Biochemist: The target is adenine deaminase from Gammaproteobacteria, possibly just one domain: MNNSINHKFHHISRAEYQELLAVSRGDAVADYIIDNVSILDLINGGEISGPIVIKGRYIAGVGAEYADAPALQRIDARGATAVPGVY

The starting nanobody is: QVQLAESGGGLVQPGGSLRLSCSASGGDGDINMMGWYRQAPGKQRELVASIYSGVLIITNYADSVKGRFTISRDNVEKRVYLEMNNLKPEDTAVYYCNARVGGAEYWGQGTQVTVSS

Here is the predicted structure of the unmutated complex.
Amino acid sequence: MNNSINHKFHHISRAEYQELLAVSRGDAVADYIIDNVSILDLINGGEISGPIVIKGRYIAGVGAEYADAPALQRIDARGATAVPGVY
Amino acid sequence: QVQLAESGGGLVQPGGSLRLSCSASGGDGDINMMGWYRQAPGKQRELVASIYSGVLIITNYADSVKGRFTISRDNVEKRVYLEMNNLKPEDTAVYYCNARVGGAEYWGQGTQVTVSS
Repeated sequence: MNNSINHKFHHISRAEYQELLAVSRGDAVADYIIDNVSILDLINGGEISGPIVIKGRYIAGVGAEYADAPALQRIDARGATAVPGVY
Repeated sequence: QVQLAESGGGLVQPGGSLRLSCSASGGDGDINMMGWYRQAPGKQRELVASIYSGVLIITNYADSVKGRFTISRDNVEKRVYLEMNNLKPEDTAVYYCNARVGGAEYWGQGTQVTVSS
């Protein structure tokens, strides 16, 4: 990963990256999918609505195409806006 | 194996406040999903509040406690809190800490909260 804003980044391993892509394509099970949630899009303005697909410490995808995607756990955020975590 | 320990329960008058704490120990990694459930006598265990903490922070509350209870987490420690304000007699229950890790679910022993005059 590069560091365009001088934040620390964890290096993604080849295996992690391949698994993240598999989850993104719907070929593997996500750790979590968060339903009924929005992420504020600070770059383009506005909001990007979920579902939000999470594998490990990464977001694998966002959007309605993931409504039926497999996950170990799905969470209904009841319309909440997600904020950045500490990872 | 994750072990959870609750504290902070007790007897309080209606309108009062309590703060519950739950610490997690054991396990091989981050615990992203923690929460509080409660069970009153003769009723089923129900979700009170949950918090996802990871790449994002997302909280969820039962309708009956929204605006009165706040769930939070200490990012440095594996510890979750439930701040309970404006307590009502119907909040009387055993409160259980919950954690979900990789599809597995873990429970604490519970802490009694009694709201009575």

Where do they meet?

Structural biologist: On target strands rich in isoleucine and valine, and their adjoining loops. The binder's CDR2 covers that hydrophobic surface and hydrogen-bonds to the backbone of target Val83 and Gly85, while CDR1 and CDR3 approach target Tyr32. Numbering runs sequentially along each chain. All structures and binding effects here are computed, not measured.

Biochemist: Are phenylalanine in place of the binder's Tyr52 and Val55, and asparagine in place of Gly102, harmful or helpful?

Structural biologist: Harmful, the predictions suggest. Tyr52 originally rests against target Tyr32, Ile54 and Ile75, and Val55 against target Ile54 and Ile59. This candidate has no reliable placement, so its contacts cannot identify a culprit.

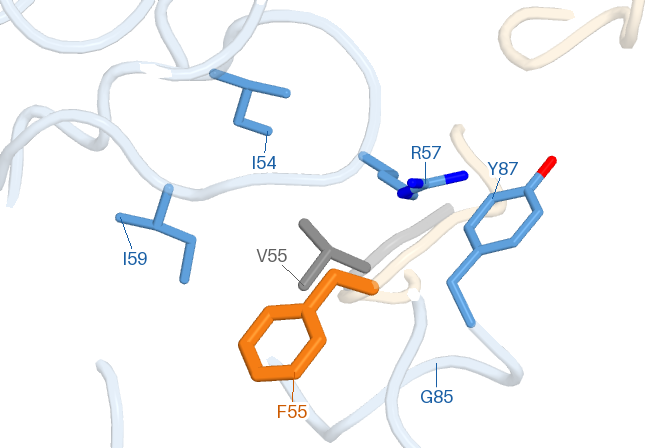
Phenylalanine in place of Val55, overlaid on the earlier pose near target Ile54 and Ile59, with the old side chain gray, the new orange and target residues blue. These views use one predicted model apiece and draw its polar contacts as dashes; only those that persist from model to model count as bonds in the text.

Biochemist: True or false: glutamine in place of Asp30, arginine in place of Tyr52 and leucine in place of Ile57 strengthen binding.

Structural biologist: False; predicted binding weakens. The binder's position becomes uncertain. Arginine may bring charge onto the hydrophobic patch Tyr52 covered, but no swap is isolated.

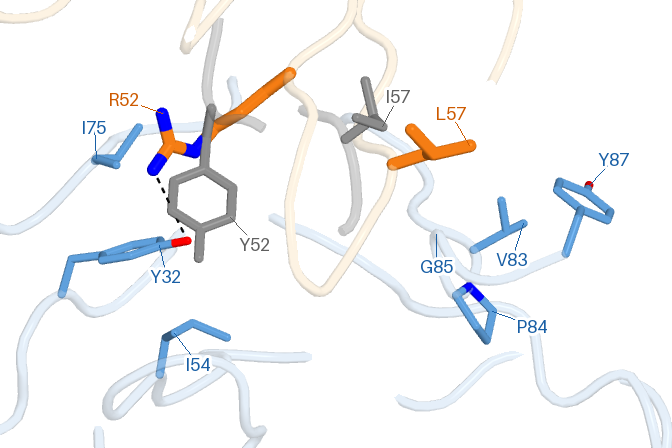
Leucine in place of Ile57 and arginine in place of Tyr52, with target Tyr32, Ile54 and Val83.

Biochemist: Is valine in place of Ile57 harmful or helpful to the complex?

Structural biologist: Neither; roughly neutral in the model. Valine loses isoleucine's packing against target Val83 and Gly85 but keeps the backbone hydrogen bond to Val83, which presumably matters more. The starting design remains the current lead.

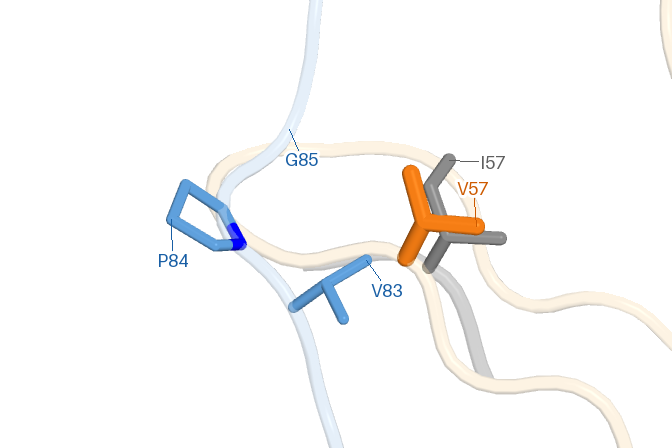
Valine in place of Ile57, with target Val83, Pro84 and Gly85.

Biochemist: Is methionine in place of Leu56 harmful or helpful?

Structural biologist: Predicted to be harmful. Leucine nestles among target Ile52, Ile59 and Ala82; methionine leaves the pose unresolved. Both are hydrophobic, so leucine's compact, branched shape probably counts.

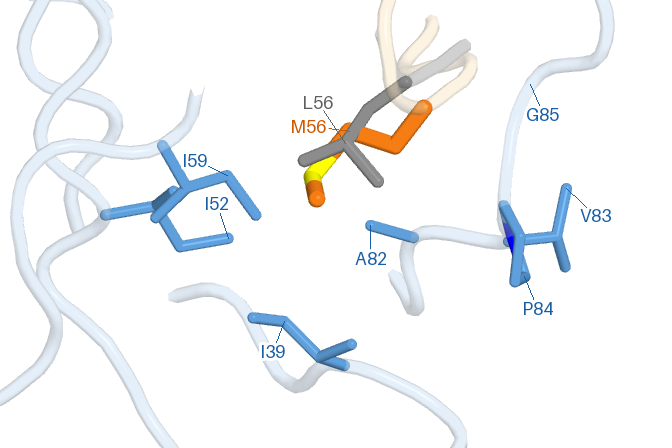
Methionine in place of Leu56, with target Ile52, Ile59 and Ala82.

Biochemist: True or false: glutamine in place of Val55 strengthens binding.

Structural biologist: True, predicted binding improves, making this the current lead. Glutamine gives up valine's contact with target Ile54 but lies along target Tyr58 and Ile59, its amide reaching the Ile59 backbone. Its own backbone now bonds to target Arg57 as well as Gly85.

Elsewhere, binder Asn32 leaves target Tyr32, Asp30 forms a salt bridge with target Arg57, Tyr52 bonds to the target's Gly56 backbone, and Leu56 reaches target Ile39. The loop seems to seat more fully.

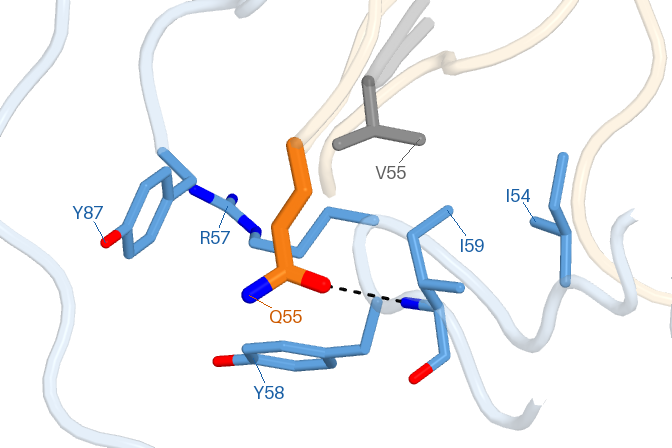
Glutamine in place of Val55, with target Arg57, Tyr58 and Ile59.

Biochemist: Is arginine in place of Ala104 harmful or helpful to the complex?

Structural biologist: Roughly neutral, by prediction. Neither residue holds a consistent contact with the target from this CDR3 position, and the current lead stands.

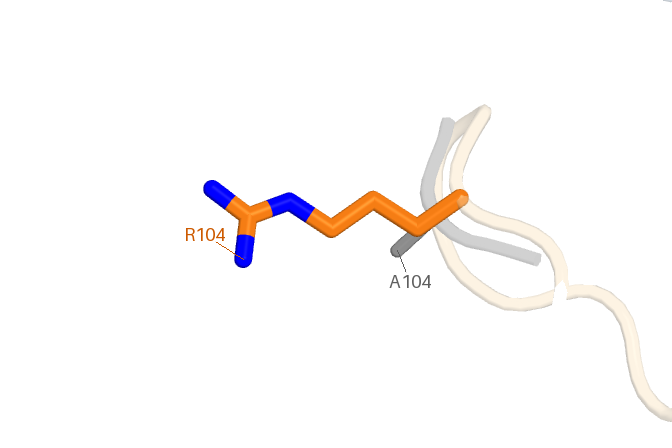
Arginine in place of Ala104, with no target residue close enough to draw.

Biochemist: Are tyrosine in place of Asn32 and lysine in place of both Arg100 and Gly102 harmful or helpful?

Structural biologist: Helpful, the model indicates, and all three enter the current lead. Where asparagine met target Arg57, the broader ring also covers target Gly56. Lys100 keeps the backbone bond to target Tyr32 and contact with target Gln73, but loses arginine's Tyr32 packing and Gln73 hydrogen bond. Lys102 stays peripheral, and framework Asn60 gains contact with target Arg78. The ring is a plausible contributor, though the credit cannot be divided.

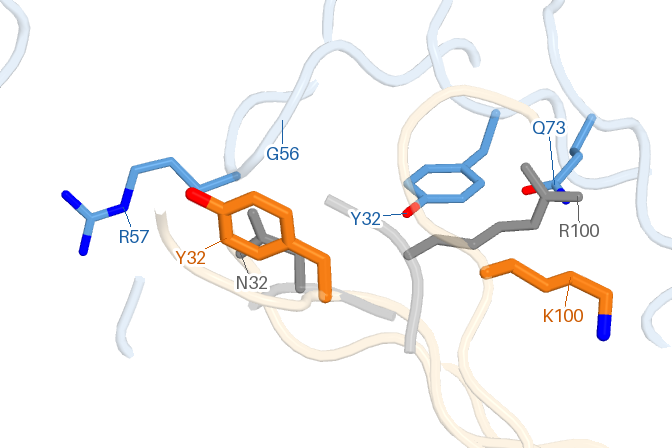
Lysine in place of Arg100 and tyrosine in place of Asn32, with target Tyr32, Gly56, Arg57 and Gln73.

Biochemist: True or false: leucine in place of Val101, arginine in place of Ala104 and asparagine in place of Glu105 strengthen binding.

Structural biologist: False; binding is expected to weaken. Positions 101 and 105 only graze the target either way. Ala104's backbone bond to target Gln73, present in the current lead, disappears, as does Tyr52's contact with target Tyr32. Lys100's added packing against target Tyr32 and Ile75 apparently fails to compensate.

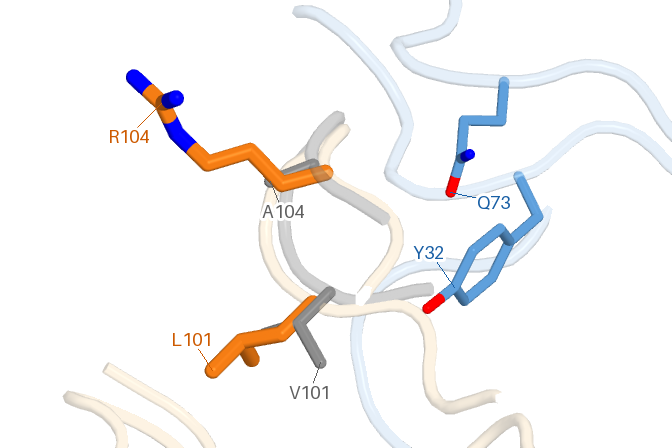
Leucine in place of Val101 and arginine in place of Ala104, with target Tyr32 and Gln73.

Biochemist: Are glycine in place of Ser53, alanine in place of Gly54 and glutamate in place of Ile58 harmful or helpful to the complex?

Structural biologist: Very harmful in the prediction, with no dependable pose. Ser53 and Gly54 only skim the target, whereas Ile58 sits against target Ile34 and Ala82. Burying a carboxylate there could be costly, though the other swaps might also distort the loop.

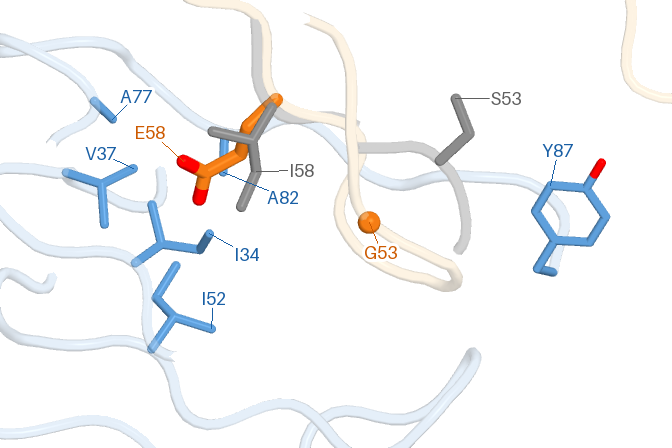
Glutamate in place of Ile58 and glycine in place of Ser53, overlaid on the earlier pose near target Ile34, Ala82 and Tyr87.

Biochemist: Are leucine in place of Gly54, tyrosine in place of Leu56 and phenylalanine in place of Ile57 harmful or helpful?

Structural biologist: Strongly harmful, by prediction. The model cannot place this candidate with confidence. Every swap adds bulk, perhaps crowding Leu56's pocket or Ile57's backbone pairing with target Val83.

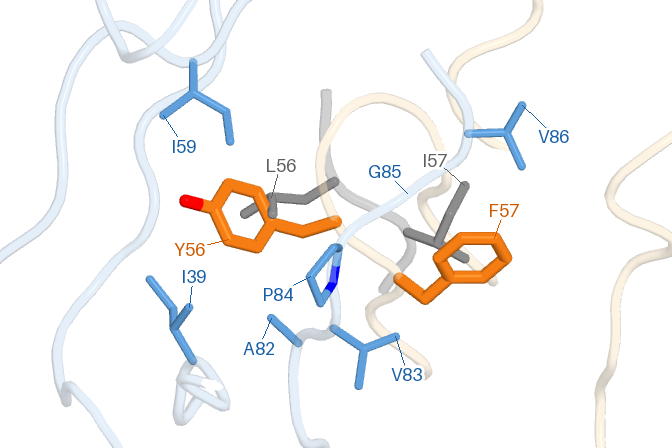
Tyrosine in place of Leu56 and phenylalanine in place of Ile57, with target Ile39, Ile59 and Val83.

Biochemist: True or false: histidine in place of the binder's Tyr32, serine in place of Tyr52 and threonine in place of Ile57 strengthen binding.

Structural biologist: False; predicted binding falls sharply, and no clear arrangement emerges. The tyrosines covered target Gly56, Arg57, Tyr32 and Ile54, and Ile57 lay against target Val83. Smaller, more polar replacements probably bury too little surface.

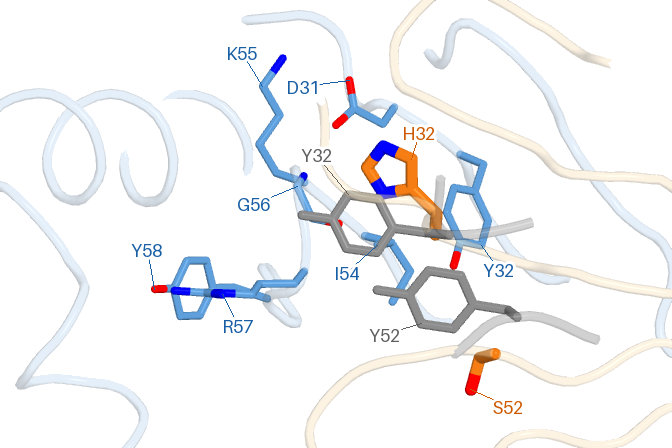
Histidine in place of binder Tyr32 and serine in place of Tyr52, with target Tyr32, Ile54, Gly56 and Arg57.

Biochemist: Are arginine in place of Met33, tyrosine in place of Lys100 and leucine in place of Ala104 harmful or helpful to the complex?

Structural biologist: Very harmful, as modelled, and the pose becomes doubtful. Met33 leaned on target Tyr32 and Ile75, an environment that may dislike charge. The other swaps alter residues contacting target Gln73, so blame remains uncertain.

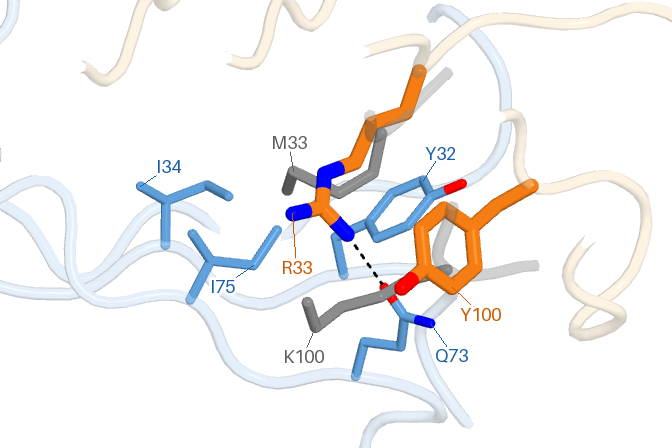
Arginine in place of Met33 and tyrosine in place of Lys100, with target Tyr32, Gln73 and Ile75.

Biochemist: On the current lead, is arginine in place of Ala104 alone harmful or helpful?

Structural biologist: Neither, the model suggests, so it is not adopted. The backbone bond to target Gln73 fades to a glancing contact, implying that this bond is dispensable.

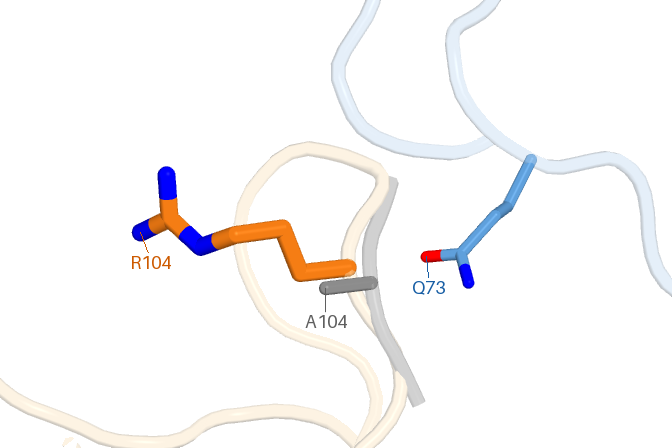
Arginine in place of Ala104, with target Gln73.

Biochemist: True or false: alanine in place of Met33 and arginine in place of both Lys100 and Lys102 strengthen binding.

Structural biologist: False; computed binding is far weaker. Alanine keeps methionine's contact with target Tyr32 but loses Ile75. Binder Ile57 and Asn60 also lose packing against target Val83 and Arg78, respectively. Arg100 hydrogen-bonds to target Gln73 and Arg102 forms a salt bridge with target Glu19, but these exposed interactions seemingly cannot replace the lost packing.

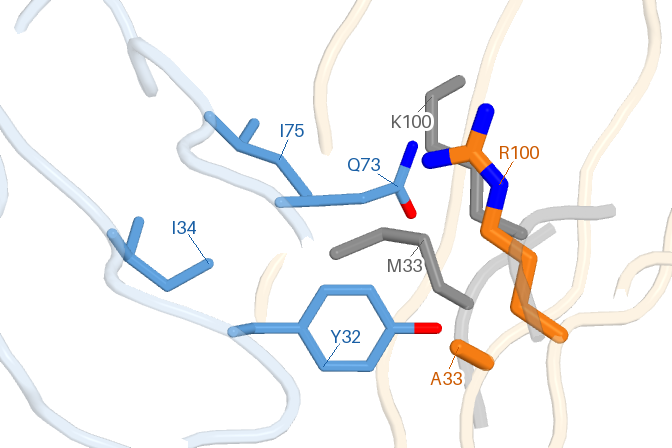
Arginine in place of Lys100 and alanine in place of Met33, with target Tyr32, Gln73 and Ile75.

Biochemist: Are histidine in place of Met33, arginine in place of Ala104 and asparagine in place of Glu105 harmful or helpful to the complex?

Structural biologist: Helpful in the prediction; this candidate becomes the current lead. Histidine preserves methionine's contacts with target Tyr32 and Ile75, while Tyr52 gains target Ile34 and Lys100 gains Ile75. Arg104 and Asn105 merely brush target Gln73. Both also appeared in a weaker candidate, which points toward histidine without isolating it.

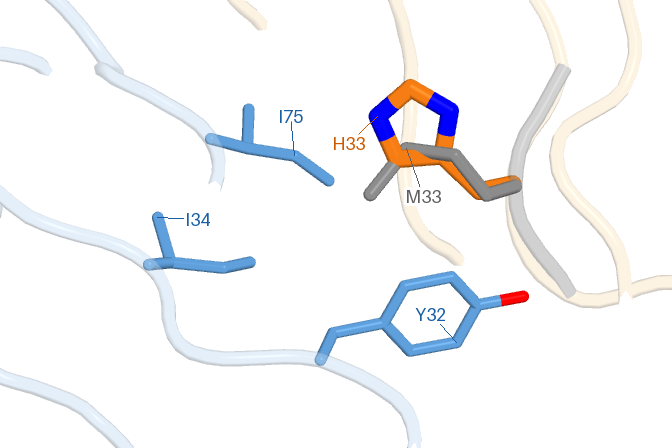
Histidine in place of Met33, with target Tyr32, Ile34 and Ile75.

Biochemist: Is asparagine in place of Leu56 harmful or helpful?

Structural biologist: Severely harmful, by prediction, leaving no trustworthy pose. Leucine was surrounded by target Ile39, Ile52, Ile59 and Ala82. A similarly sized amide would probably shed water there without finding hydrogen-bond partners.

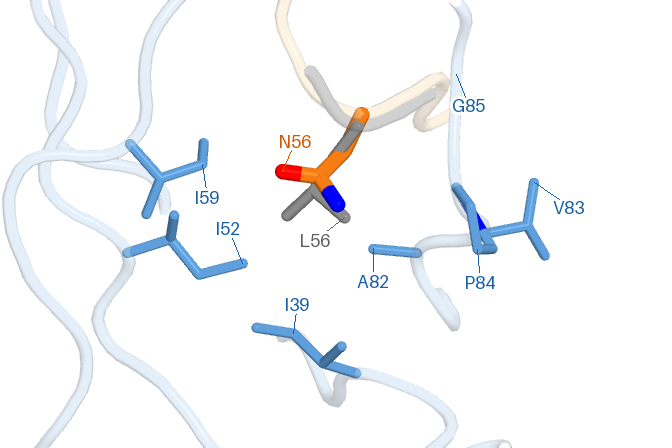
Asparagine in place of Leu56, overlaid on the earlier pose near target Ile39, Ile52, Ile59 and Ala82.

Biochemist: Which design comes out best overall?

Structural biologist: The one carrying Tyr32, His33, Gln55, Lys100, Lys102, Arg104 and Asn105. It is predicted to bind far better than the start, through a confidently modelled interface: QVQLAESGGGLVQPGGSLRLSCSASGGDGDIYHMGWYRQAPGKQRELVASIYSGQLIITNYADSVKGRFTISRDNVEKRVYLEMNNLKPEDTAVYYCNAKVKGRNYWGQGTQVTVSS

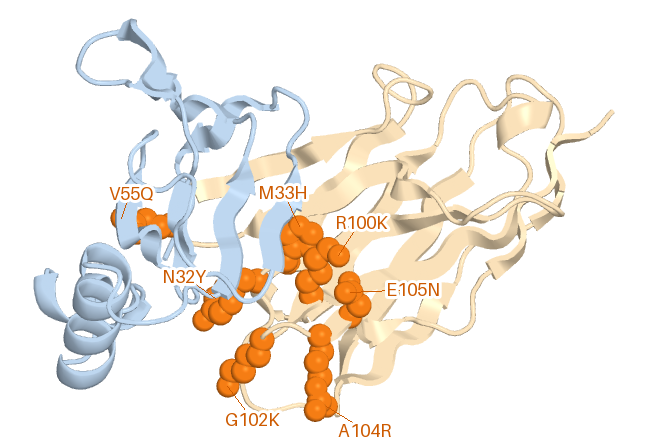
The final complex, with the target pale blue, the binder pale orange and side chains differing from the start as orange spheres.

Biochemist: So what does this target want from a binder?

Structural biologist: The predictions favor a CDR2 that combines backbone pairing with close hydrophobic fit. Gln55 bonds to the target's Arg57, Ile59 and Gly85 backbone, Leu56 fills the isoleucine-lined pocket, and isoleucine or valine at 57 pairs with target Val83. Aromatic Tyr52 and aliphatic Ile58 cover the surface around target Ile34.

Around that core, they favor binder Asp30 and Tyr32 against target Arg57, a side chain at 33 large enough to reach target Ile75, Lys100 beside target Gln73, and Asn60 bonded to the target's Asp76 backbone. Position 104 accepts alanine or arginine.

They disfavor methionine or asparagine at 56. Less certainly, since those swaps come in groups, they discourage extra bulk in CDR2, charges against the hydrophobic strands, and trading buried packing for peripheral salt bridges.